User: The target is tetratricopeptide repeat domain 32: MALRPGREGGESSAALATAQARFSRGEFAEARELYSAFIGQCARHGSKCSPEDLATAYNNRGQTKYFSVDFYEAMDDYTSAIEILPSFEVPYYNRGLIRYRLGKVVWFFTFLFFALLMD

The starting antibody Fv, numbered sequentially along each chain, is: VH: QVQLQQSGPRLVRPSQTLSLTCAISGDSVSGTFNFTSWIRQSPSRGLEWLGRTLGGSSEDNYYAVSVKSRITVNPDTSRNQFTLQLNSVTPEDTALYYCAREENPIGTSEYSVYWGQGTLVTVSS VL: QSALTQPASVSGSPGQSITISCTGTSSDVGKFDDVSWYQQHPDKAPKVLLYDVSKRPSGVSSRFSGSKSGNTASLTISGLQAEDQADYHCSSDLGSGVEVFGGGTKLTVL

Every structure and effect on binding here is a computational prediction, not a measurement.

The first candidate has R to D at heavy position 52 and F to H at light position 32. Heavy R52 sits near the like-charged target R44, and light F32 grazes target Q41 and K48. True or false: this strengthens binding.

Advisor: False; predicted binding gets weaker. An acid near target R44 looks attractive, but no reliable pose emerges to explain the loss or assign blame.

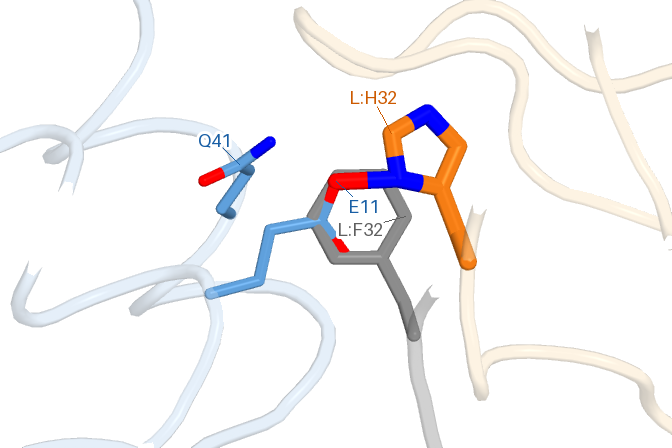
F to H at light position 32 is shown near target E11 and Q41, with the old side chain gray, the new orange and target residues blue. Each close-up shows one of several predicted models, with close polar atoms joined by dashes; the text counts only contacts that most of the models share.

User: Next come F to I at heavy position 33 and N to T at heavy position 104. Heavy F33 rests on target I84; heavy N104 touches target H45 and hydrogen-bonds to the backbone of A43, R44 and G46. Is this a downgrade?

Advisor: No, essentially a lateral move in predicted binding. Heavy I33 contacts target A43 and I84, while heavy T104 keeps the target R44 and H45 contacts. Similar chemistry may preserve enough of the fit, although some other contacts disappear.

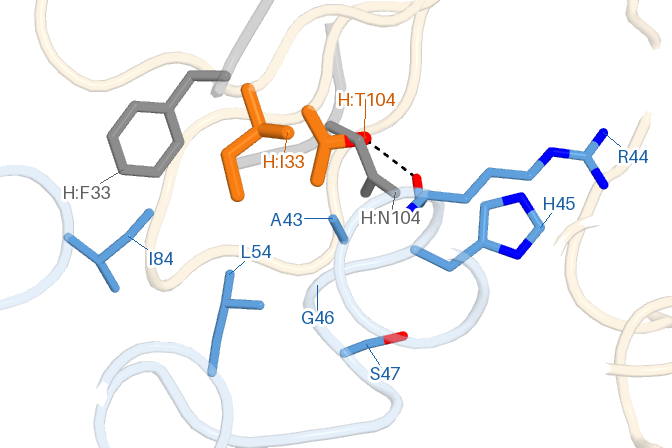
The replacements giving heavy I33 and T104 appear with target A43 through S47, L54 and I84.

User: Characterise R to W at heavy position 52, beside target R44, with N to L at heavy position 104, which bonds to the target backbone.

Advisor: Unfavourable: predicted binding suffers greatly, and the pose is uncertain. Leucine's side chain cannot hydrogen-bond and tryptophan may crowd its site; either could be responsible.

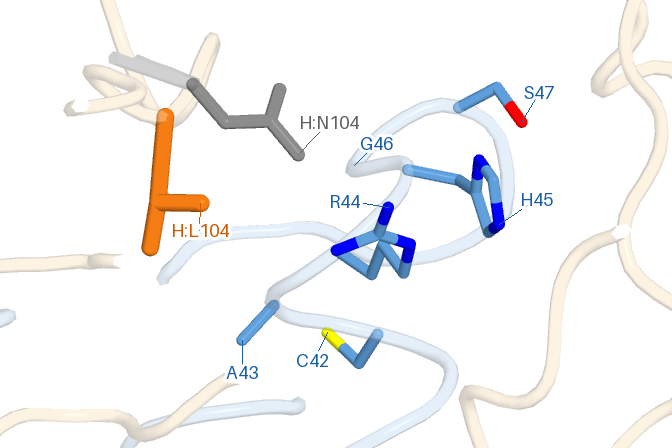
N to L at heavy position 104 is shown beside target C42 through S47.

User: Consider D to F at heavy position 60 and D to N at light position 93. Heavy D60 pairs with target R61 near D77; light D93 brushes target Q41, R44 and H45. True or false: binding strengthens.

Advisor: False; modelled binding gets much weaker, without a dependable pose. Both replacements remove an acid near a target arginine, which plausibly costs electrostatic attraction.

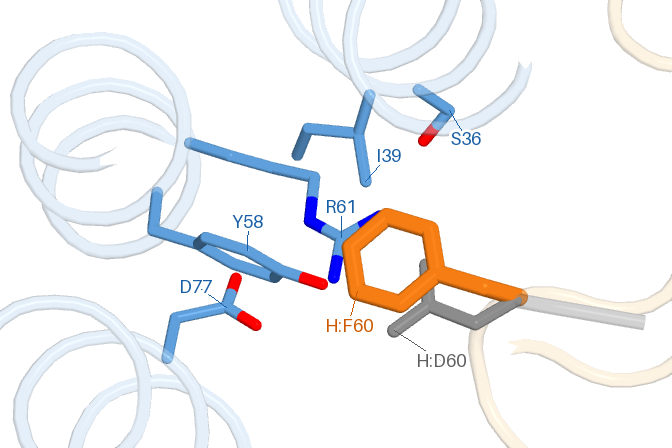
D to F at heavy position 60 is overlaid on the parent pose, near target I39, Y58, R61 and D77.

User: Is N to T at heavy position 104 alone a downgrade, given the asparagine's bonds to the target backbone?

Advisor: No, the prediction is about level. Heavy T104 only skims target S47, and heavy G107 loses its bond to target G46. A new contact between heavy F33 and target C42 may partly compensate.

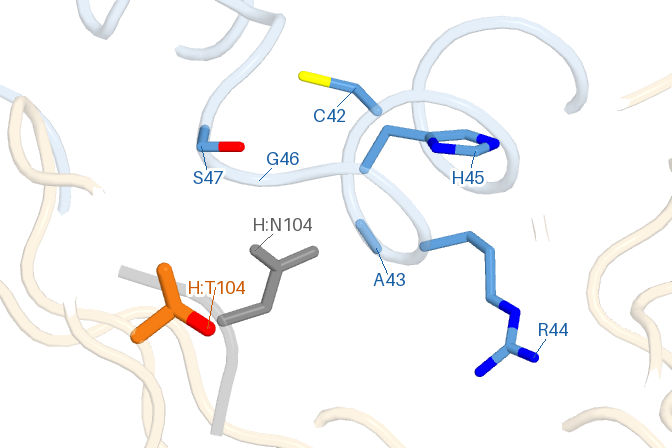
N to T at heavy position 104 appears alongside target C42 through S47.

User: Light D34 touches target H45 and forms a salt bridge with K48. Characterise D to S at light position 34.

Advisor: Favourable: predicted binding improves, and this becomes the parent sequence. Light S34 keeps the target H45 contact without the salt bridge. Elsewhere, heavy T32 gains contacts with target S80 and E83, and heavy D60 no longer sits near the like-charged target D77. The smaller, neutral side chain may let the antibody settle more comfortably.

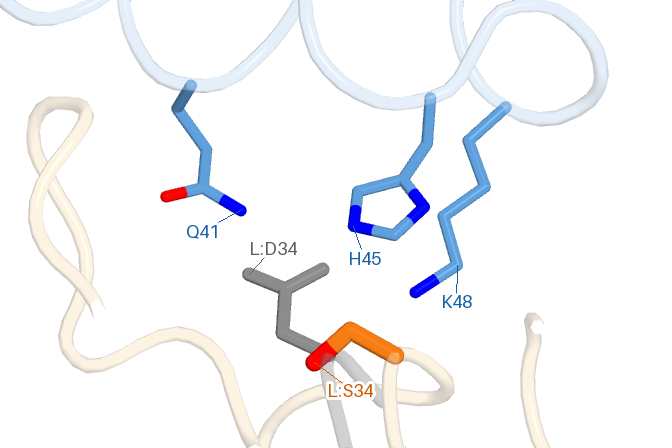
D to S at light position 34 is shown with target Q41, H45 and K48.

User: In this parent sequence, heavy N104 touches target H45 and bonds to the backbone of R44 and G46. True or false: N to T at heavy position 104 now strengthens binding.

Advisor: False; computed binding weakens. Heavy T104 merely grazes target A43, and light D52 loses its hydrogen bond to target H45. Threonine seems a poorer backbone partner, with a cost that depends on the surrounding sequence.

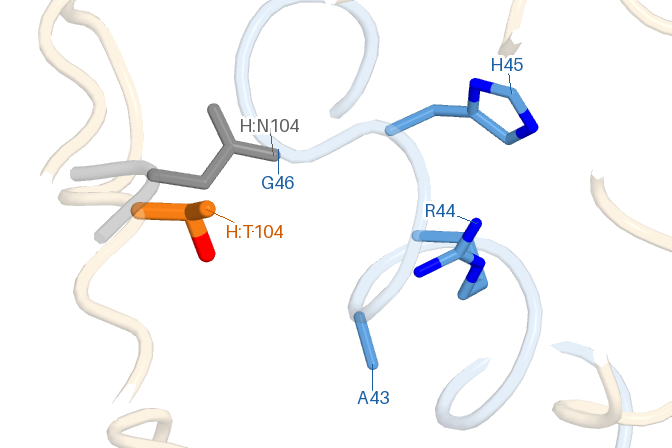
N to T at heavy position 104 is drawn beside target A43 through G46.

User: Take F to H at light position 32 and D to H at light position 52. Light F32 brushes target Q41, and light D52 hydrogen-bonds to target H45 and S47. Should this count as a downgrade?

Advisor: Yes, a predicted downgrade. Light H32 skims target E11, and light H52 holds target H45 but not S47. Light K55 also loses target S47, suggesting a looser grip on that loop, though neither replacement is isolated.

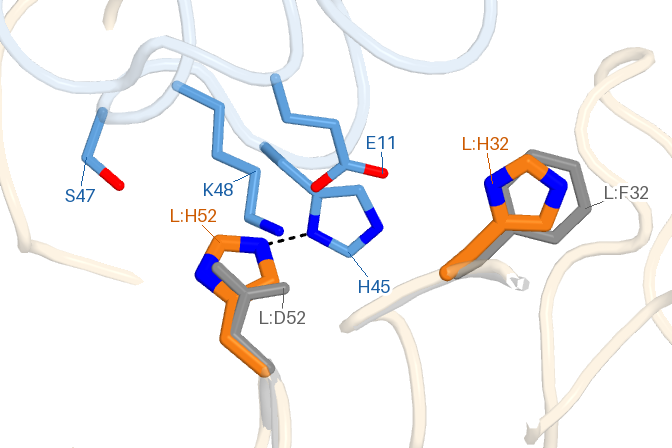
The replacements giving light H32 and H52 appear near target E11, H45, S47 and K48, with the parent overlaid on the new pose.

User: Characterise G to K at light position 97 with E to Y at light position 99. Light G97 grazes target A37, G40 and Q41; light E99 forms a salt bridge with target R44.

Advisor: Favourable: modelled binding improves, and both enter the parent sequence. Neither new residue contacts the target consistently, so the benefit may be indirect. Heavy F33 gains target I39 and heavy S57 bonds to target K65 and E73, while heavy T32 loses contacts.

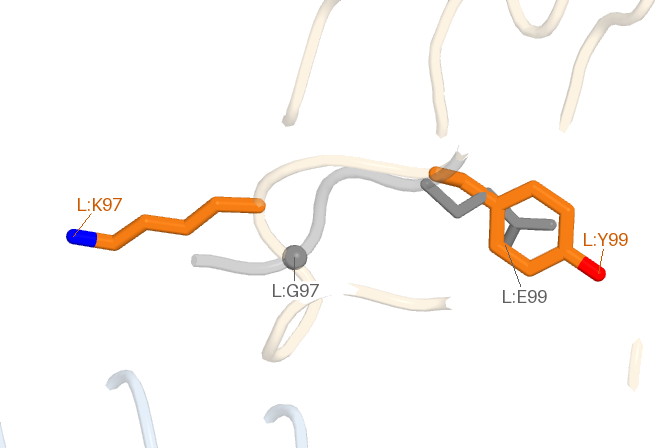
The replacements giving light K97 and Y99 are shown with the parent overlaid on the new pose and no target residue close enough to draw.

User: Now take S to R at heavy position 57 and G to A at heavy position 107. Heavy S57 bonds to target K65 and E73; heavy G107 bonds backbone to backbone with target G46 and C49. True or false: binding strengthens.

Advisor: False; predicted binding weakens and the pose shifts. Heavy R57 reaches target D76, D77 and S80 but approaches the positive R61, while heavy A107 has no lasting contact. Charge repulsion or the loss of glycine's flexibility may outweigh the new salt bridge to target D77.

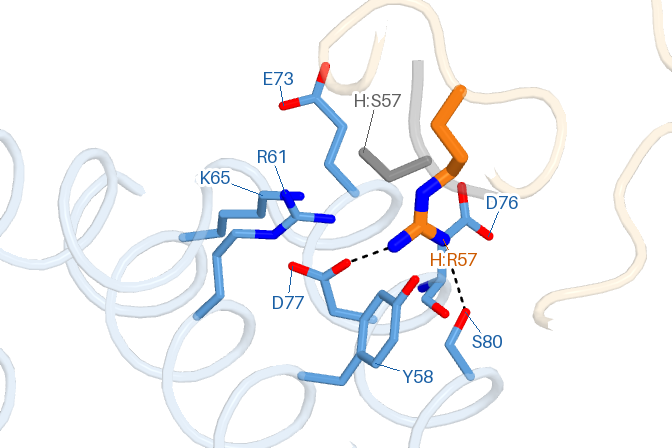
S to R at heavy position 57 is shown among target R61, K65, E73, D76, D77 and S80.

User: Heavy E59 pairs with target R32 and K65, touches R61 and bonds to S36. Light S96 bonds to target G40 and R44. Is E to D at heavy position 59 with S to N at light position 96 a downgrade?

Advisor: No, a lateral move by prediction, so the parent sequence stays. Heavy D59 adds a salt bridge to target R61 but loses S36 and nears D77; light N96 has no stable contact. Gains and losses may cancel.

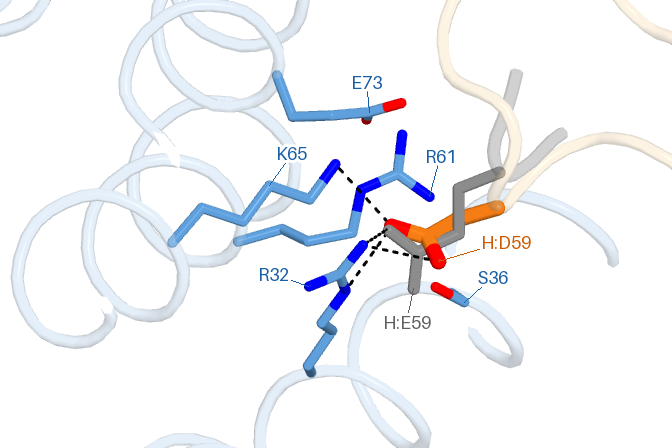
E to D at heavy position 59 appears with target R32, S36, R61, K65 and E73.

User: Characterise F to E at heavy position 33 with S to T at light position 34. Heavy F33 now nestles against target I39, C42, A43, L54, Y58 and I84, and light S34 bonds to target R44.

Advisor: Unfavourable: expected binding falls sharply, leaving no trustworthy pose. Placing a charge in that largely hydrophobic patch is the likely cause, although the threonine could contribute.

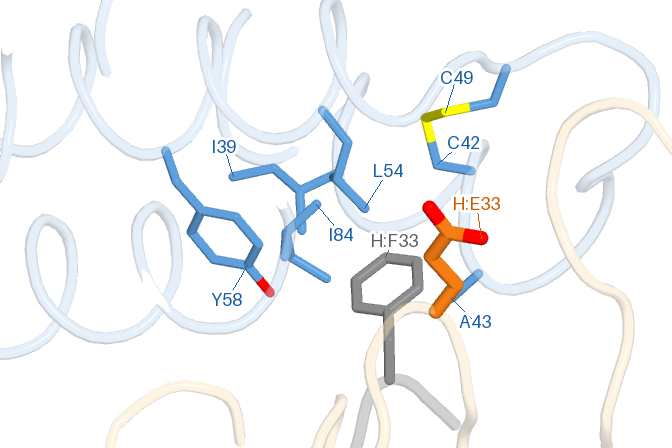
F to E at heavy position 33 is overlaid on the parent pose, among target I39, C42, A43, L54, Y58 and I84.

User: Consider E to D at heavy position 102 and D to P at light position 93. Heavy E102 brushes target R44, with which light D93 forms a salt bridge. True or false: binding strengthens.

Advisor: False; predicted binding is far weaker and the pose is unresolved. Proline removes a charge partner for target R44 and may distort the antibody loop, while the shorter heavy D102 may reach less well.

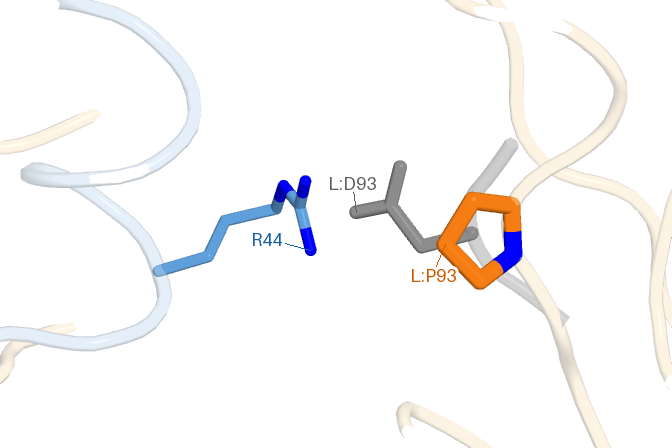
D to P at light position 93 is overlaid on the parent pose beside target R44.

User: Is E to D at heavy position 59 with Y to E at light position 99 a downgrade? Heavy E59 pairs with target R32 and K65, while light Y99 has no consistent partner.

Advisor: No, a predicted upgrade, and both are kept. Heavy D59 retains both salt bridges, and light E99 makes no persistent contact. The contacts do not explain the gain, and neither replacement earns the credit alone.

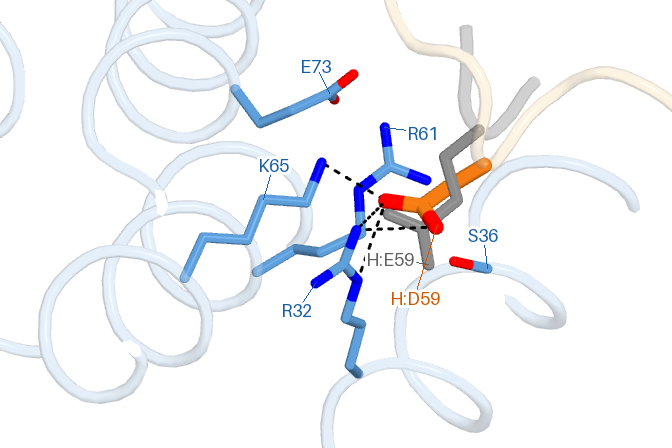
E to D at heavy position 59 is drawn among target R32, S36, R61, K65 and E73.

User: Which candidate is best overall, and what does this target want?

Advisor: That last candidate is predicted to bind far better than the start. It carries heavy D59, light S34 and light K97, with light position 99 back at its original E: VH: QVQLQQSGPRLVRPSQTLSLTCAISGDSVSGTFNFTSWIRQSPSRGLEWLGRTLGGSSDDNYYAVSVKSRITVNPDTSRNQFTLQLNSVTPEDTALYYCAREENPIGTSEYSVYWGQGTLVTVSS VL: QSALTQPASVSGSPGQSITISCTGTSSDVGKFDSVSWYQQHPDKAPKVLLYDVSKRPSGVSSRFSGSKSGNTASLTISGLQAEDQADYHCSSDLGSKVEVFGGGTKLTVL

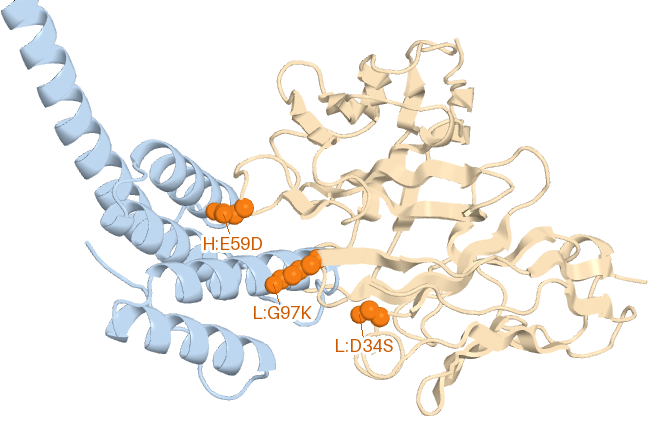
The whole final complex shows the target in pale blue, the antibody in pale orange and side chains differing from the start as orange spheres.

The predictions favour a hydrophobic side chain at heavy position 33, facing the patch around target I39, L54 and I84. They favour acids at heavy positions 59 and 60 for target R32, K65 and R61, and at heavy 102 and light 93 for target R44. Heavy N104 and G107 hold the backbone around target G46, light D52 holds target H45, and small polar serines suit heavy 57 and light 34.

They argue against charging the hydrophobic patch, removing the acids at heavy 60 or light 93, replacing heavy R52 just to relieve its like charge, and enlarging heavy 57 or 107. These cautions come from paired replacements, so each is an inference.